The starting design was a 94-residue minibinder that sat with its fourth and fifth helices against the IIA component of a glucose-subfamily phosphotransferase system (PTS) from Bacillota. The structures and binding effects reported here, however plausible, were computed and not measured.

Target sequence: MLRFFKPKNQKIEVYSSNSGCLYALEQVKDDIFSTKMMGEGIAIKTDDAYVFSPISGTIEMIADTKHAVIVKNESVNILVHVGVDTCMYKGEGLQVLTTKNAEVKVGDPLIKVDRQFFKEKNINTDTILIFMDCESERIQLYSENLVTQGKTAIASICNKKQ

Starting design: MKELTIEELEEIVKENFPDNVEEYMMKFADNKEDKKEIKKFIKKVRELKKAGYSDKAIFAYMYIDVDDIFGSKEFRNLMRNNLKIIFIFFKEEK

The predicted pose of the binder on its target:
Amino acid sequence: MLRFFKPKNQKIEVYSSNSGCLYALEQVKDDIFSTKMMGEGIAIKTDDAYVFSPISGTIEMIADTKHAVIVKNESVNILVHVGVDTCMYKGEGLQVLTTKNAEVKVGDPLIKVDRQFFKEKNINTDTILIFMDCESERIQLYSENLVTQGKTAIASICNKKQ
Amino acid sequence: MKELTIEELEEIVKENFPDNVEEYMMKFADNKEDKKEIKKFIKKVRELKKAGYSDKAIFAYMYIDVDDIFGSKEFRNLMRNNLKIIFIFFKEEK
């Protein structure tokens, strides 16, 4: 069968990048995030030493200051962003564990975060996930508050129909 | 939080006419490093436009580039605060 239709129920799951507590993007203290200028998203308050991939896909981009990566697949591009203002130390306190164009799976480690380093500087290190360039009607955010990295689905994204 | 309307953002752009995006951004520079960072930022955005990225994707990359390129907290915050206006300047380029 070379032609295959899956129009109504085709979707993917997005998993939490961290274990911790979800909160709404509107509560992030940066207006570009909180007003959804880059798209819908969610934030995760966490103490994990690592930030893990929320989807299976390919690494599209790694920020020079190591605070963000973009993971993509055929359904969505996800910006995985560590905190707000973590870039001001030019990569200190952050270690990227992947490379551009690498294949990753849900739960693969992407960034190691020295949370104590940033805590001592009063810098927010919560993980912020943005569903880039994705129509809001394709996104269903789930209502779980407490999440386990790589195991708890936090959203689904419906594929576009033909 | 109240977002500026398209009309309000366009009026700010018109108030700075005939400046181009480089001239507009250079008004915020205090030193040679600021100017070097602005030129690097503009080059990267133009590369994204040439590559055919959507407007929303370009804006997301601009936000990341503000973090990557502008080293001082004060200058980075100034660029963030003006990012919507800067984006409109880029949208109006060919």

On binder helix 4, Phe59, Ala60, Tyr61, Tyr63 and Ile64 covered a hydrophobic target surface that included Ile32, Phe33, Met37, Met38 and Met61. Binder Asp67 and Asp68 met a more polar region, while Arg76 and Arg80 on helix 5 formed salt bridges with target aspartates.

The first variant changed binder phenylalanine 59 to proline, removing a ring that lay against target Ile32, Met37 and Met38. The mutation was predicted to be detrimental. Proline kept only Met38, and binder Asp67 lost its hydrogen bond to target His67. Reduced hydrophobic coverage and proline's tendency to distort helices may both have contributed.

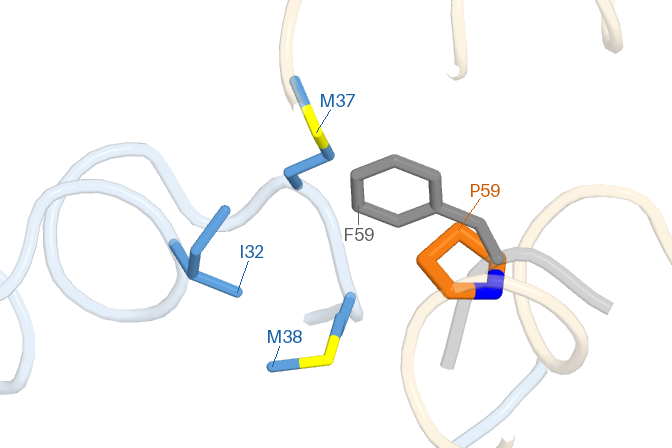
Phenylalanine 59 to proline, with the old side chain in gray, the new one in orange, and target Ile32, Met37 and Met38 in blue. Only one of the repeated predictions is pictured each time, with dashes for its possible hydrogen bonds; the text follows the consensus of the predictions, so the two can differ.

Mutating binder phenylalanine 59 to tyrosine added a hydroxyl to the ring at that same patch. This rendered the binder less potent in the prediction than the starting design, still the running best. Tyrosine also reached only target Met38, suggesting that a ring alone was insufficient once contact with Ile32 and Met37 was gone.

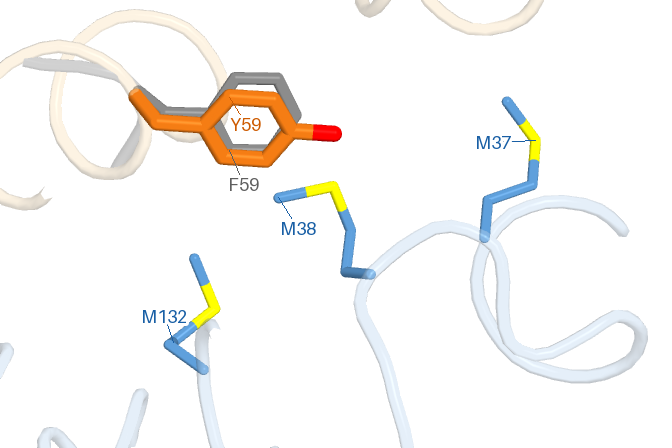
Phenylalanine 59 to tyrosine, with the old binder laid onto the new pose beside target Met37, Met38 and Met132.

The next variant changed binder glutamate 3 to glycine and isoleucine 64 to alanine. Glu3, in the N-terminal loop, had hydrogen-bonded to target Thr35, and Ile64 had contacted target Met61 and Leu79. In this model, the pair appeared to leave the binder worse at binding. Gly3 made no stable contact and Ala64 retained only Met61. Poorer filling of the hydrophobic surface was a plausible cause, but neither mutation was tested alone.

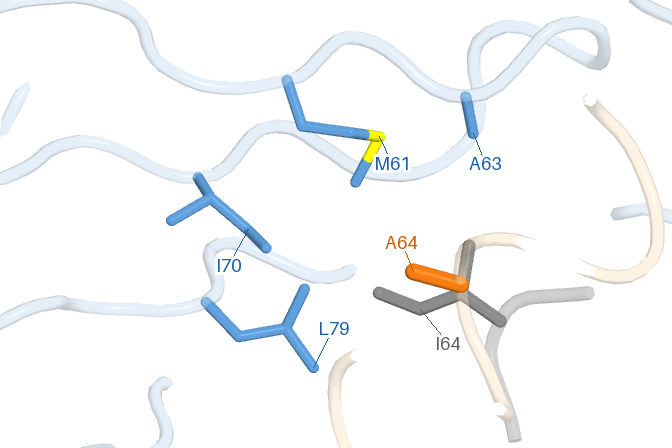
Isoleucine 64 to alanine, with target Met61, Ala63, Ile70 and Leu79.

Binder aspartate 67 to leucine was paired with lysine 73 to serine. Asp67 had hydrogen-bonded to target His67 and His81 and touched Cys87, while Lys73, on helix 5, had grazed target Asp85 and Met88. The predicted effect was inconsequential, and neither mutation was kept. Neither new residue engaged the target steadily, so the original contacts may have offered little net benefit.

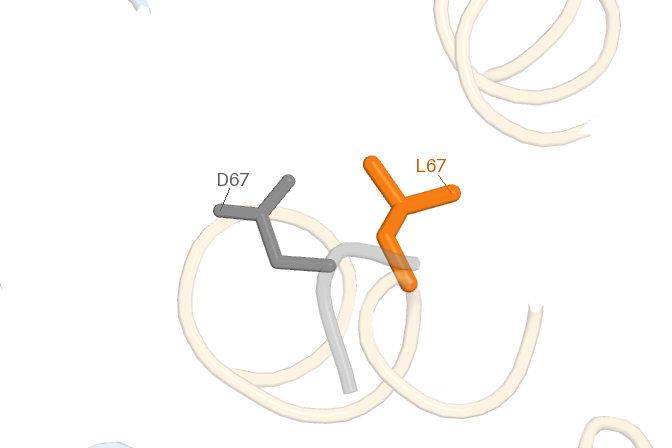
Aspartate 67 to leucine, with the old binder laid onto the new pose and no target residue near enough to draw.

Changing binder lysine 44 to glutamine neutralized a helix 3 residue that only brushed target Asp64. This rendered the binder neither more nor less potent in the model. Gln44 had no lasting target contact, consistent with a peripheral position.

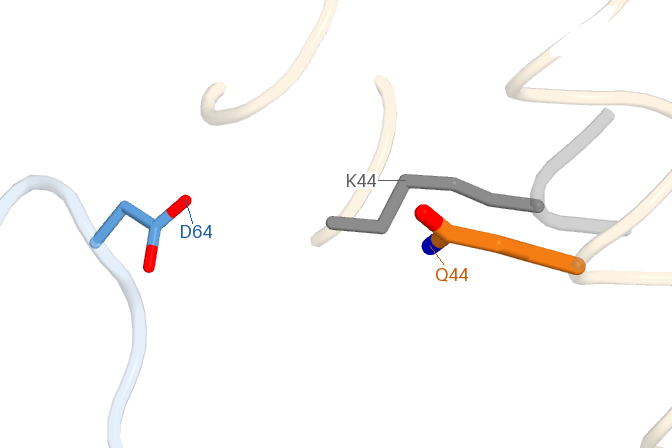
Lysine 44 to glutamine, with target Asp64.

Binder aspartate 67 to asparagine replaced the carboxylate facing target His67, His81 and Cys87 with an amide. Modelled binding appeared no better or worse than that of the running best. Asn67 touched Cys87 but lost both histidine hydrogen bonds, which perhaps did little more than repay the cost of removing water from a charged group.

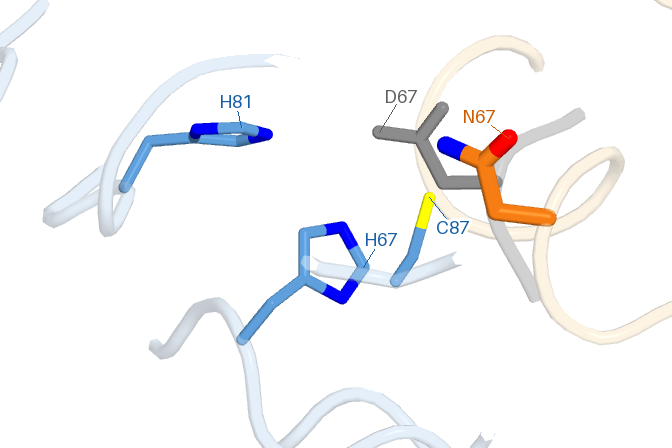
Aspartate 67 to asparagine, with target His67, His81 and Cys87.

Another variant changed binder aspartate 68 to glutamine. Asp68 had rested against target Ala63 and the like-charged Asp64, hydrogen-bonding to Thr65 and to the backbone of Asp64 and Thr65. The mutation was computed to be inconsequential. Gln68 simply leaned on Asp64, so relief of charge repulsion may have offset the lost bonds.

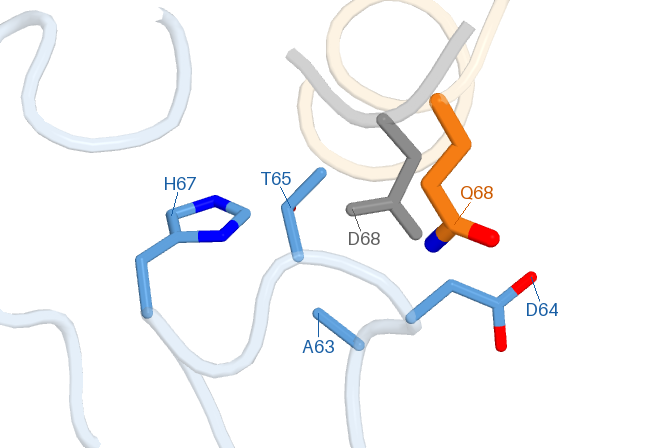
Aspartate 68 to glutamine, with target Ala63, Asp64, Thr65 and His67.

Binder glutamate 3 to tyrosine put an aromatic ring in place of the side chain bonded to target Thr35. Predicted potency stayed about the same. Tyr3 lay against target Asp31 instead, while binder Tyr53 and Lys56 gained contacts with target Glu60 and Met38, respectively. These may have compensated for the loss of Thr35.

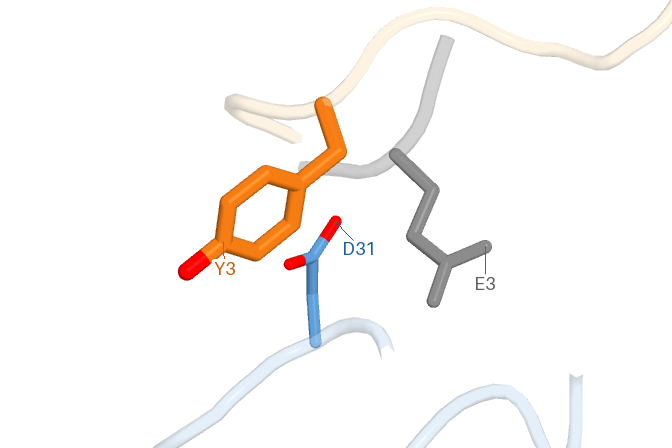
Glutamate 3 to tyrosine, with the old binder laid onto the new pose beside target Asp31.

Binder isoleucine 64 to tyrosine came together with leucine 83 to valine. Ile64 had sat against target Met61 and Leu79, whereas Leu83, on helix 5, had scarcely reached target Ile32. In this model, the pair appeared to leave the binder far worse at binding. It could no longer be placed reliably on the target. Crowding by the larger tyrosine was one possible cause, and valine's lower helix propensity another.

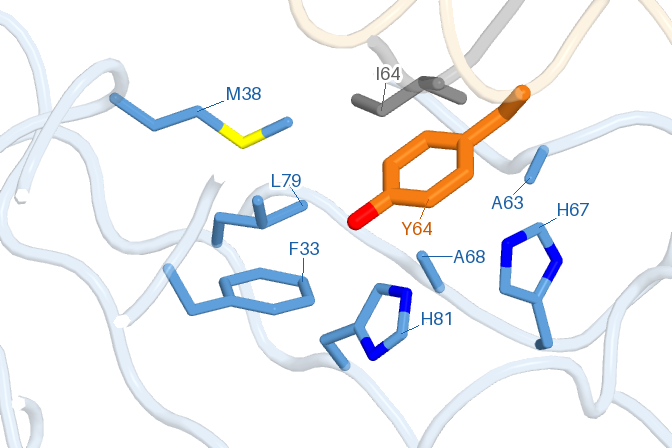
Isoleucine 64 to tyrosine, with nearby target residues including Phe33, Met38, Leu79 and His81.

The following variant changed binder tyrosine 61 to glutamate and arginine 80 to proline. Tyr61 had hydrogen-bonded to target Glu60 and covered Met61 and Ile70, and Arg80 had formed salt bridges with target Asp30 and Asp85. The combination was predicted to be strongly detrimental. No dependable binding arrangement emerged. Repulsion from Glu60, lost salt bridges and a disrupted helix 5 could each have played a part.

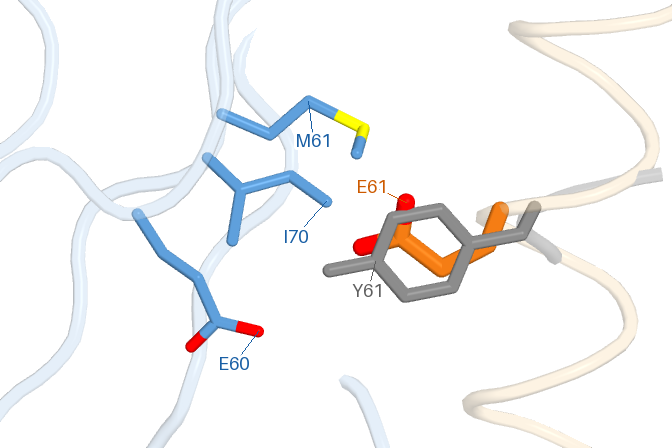
Tyrosine 61 to glutamate, with target Glu60, Met61 and Ile70.

Binder arginine 80 to tyrosine exchanged the positive charge facing target Asp30 and Asp85 for a neutral ring. This rendered the binder less potent in the prediction. Tyr80 only skimmed target Ile32. Binder Tyr53 gained a hydrogen bond to target Glu60, but this apparently did not make up for the salt bridges.

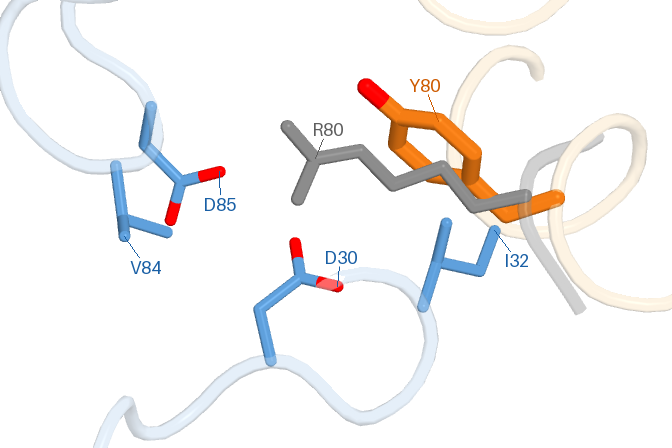
Arginine 80 to tyrosine, with target Asp30, Ile32, Val84 and Asp85.

Binder tyrosine 63 to histidine was combined with lysine 91 to leucine. Tyr63 had hydrogen-bonded to target Asp30 and nestled against Ile32, Phe33 and Met38, while Lys91, on helix 5, had no persistent target contact. In this model, the pair appeared to leave the binder far better at binding, and the variant became the running best. His63 kept the hydrophobic contacts, lost Asp30 and reached target His81, and Leu91 remained off the interface. Binder Ile6 gained contacts with target Asp31 and Thr35, including a backbone hydrogen bond to Asp31, while binder Phe59 lost target Met38. The smaller histidine ring may have fitted better, although an indirect effect of Leu91 could not be excluded.

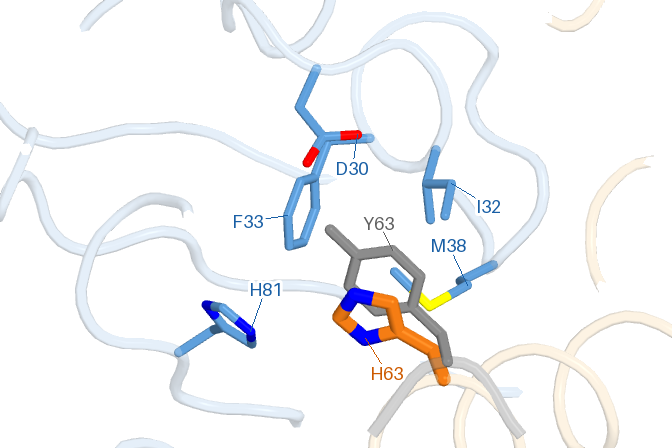
Tyrosine 63 to histidine, with target Asp30, Ile32, Phe33, Met38 and His81.

On that background, binder phenylalanine 59 to isoleucine replaced a ring that now touched only target Met37. The mutation was predicted to be beneficial and was carried forward. Ile59 contacted both Met37 and Met38, and binder Lys56 also reached Met37. The compact, branched side chain probably suited this methionine pair, which neither proline nor tyrosine had spanned in the starting design.

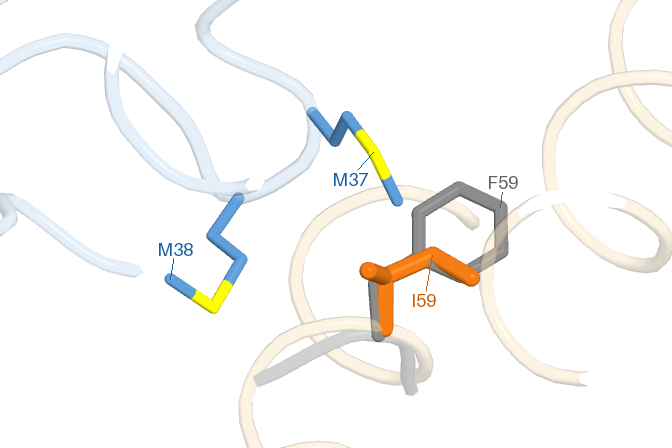
Phenylalanine 59 to isoleucine, with target Met37 and Met38.

Binder tyrosine 61 to arginine was then introduced into the new running best, where Tyr61 hydrogen-bonded to target Glu60 and lay against Ile70 and Met132. This rendered the binder far less potent in the model. Its placement was too uncertain for contacts to be assigned. Although arginine could in principle pair with Glu60, its flexible, charged side chain was probably a poor substitute for a ring beside nonpolar residues.

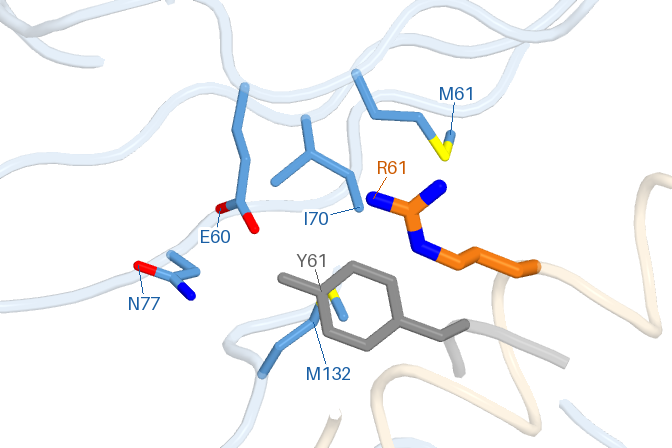
Tyrosine 61 to arginine, with target Glu60, Met61, Ile70, Asn77 and Met132.

Binder aspartate 68 to asparagine neutralized the side chain that still hydrogen-bonded to the target loop at Asp64 and Thr65. Modelled binding appeared far worse than that of the running best, and no reliable complex was obtained. An amide may have accepted the loop's hydrogen bonds less well, but glutamine had been tolerated in the starting design. The contacts did not explain this difference, which could reflect side-chain length or the changed background.

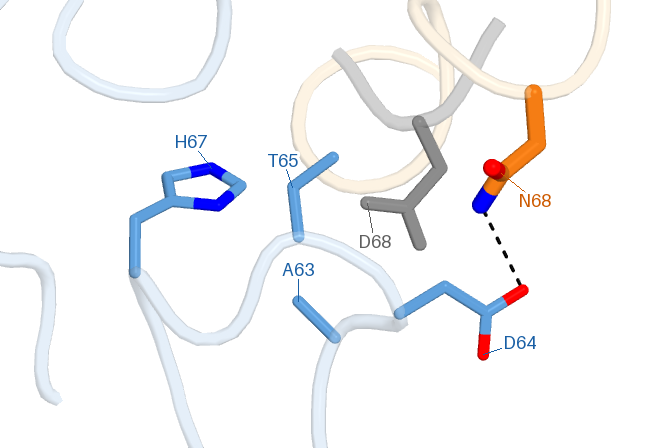
Aspartate 68 to asparagine, with target Ala63, Asp64, Thr65 and His67.

Binder alanine 57 to glutamate lengthened a helix 4 side chain that touched target Asp133. The mutation was predicted to be strongly detrimental. The binder's position on the target became uncertain, plausibly because a larger, negatively charged group both crowded and repelled Asp133.

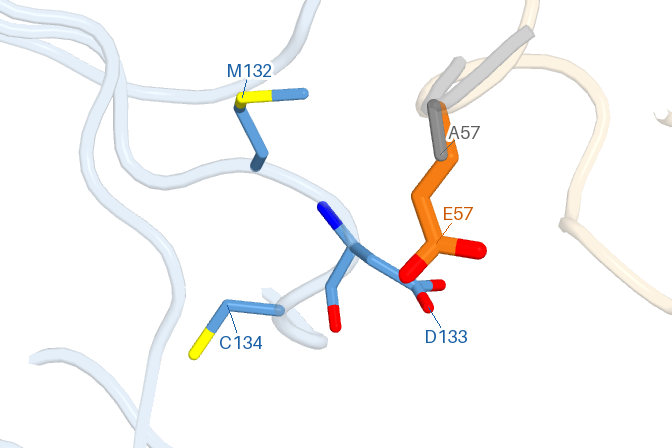
Alanine 57 to glutamate, with the variant laid onto the earlier design's pose beside target Met132, Asp133 and Cys134.

The best design overall carried tyrosine 63 to histidine, lysine 91 to leucine and phenylalanine 59 to isoleucine. It had a confidently modelled interface and was predicted to bind far better than the starting design.

Final design: MKELTIEELEEIVKENFPDNVEEYMMKFADNKEDKKEIKKFIKKVRELKKAGYSDKAIIAYMHIDVDDIFGSKEFRNLMRNNLKIIFIFFLEEK

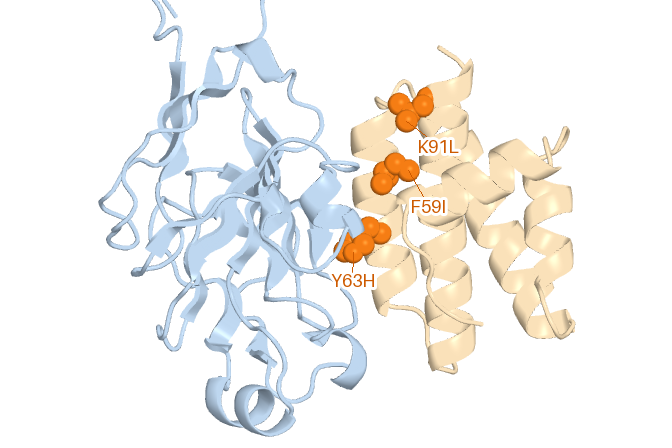
The final complex, with the target in pale blue, the binder in pale orange, and side chains that differ from the start as orange spheres.

Taken together, the predictions favored a binder whose helix 4 fitted closely to the target's methionine-rich surface. The preferred side chains were isoleucine at position 59 against target Met37 and Met38, and tyrosine at 61 beside target Glu60 and Ile70. Histidine at 63 and isoleucine at 64 were also favored, though on evidence from paired mutations only, with His63 always accompanied by Leu91. Around this core, the predictions favored a small alanine at 57, aspartate at 68 for the target's Asp64–Thr65 loop, and arginine at 80 facing target Asp30. Binder positions 44, 67 and 73 tolerated the mutations tried, and position 3 accepted tyrosine. The predictions argued against proline or tyrosine at 59, charge at 61, an acid at 57, asparagine at 68 and loss of the positive charge at 80.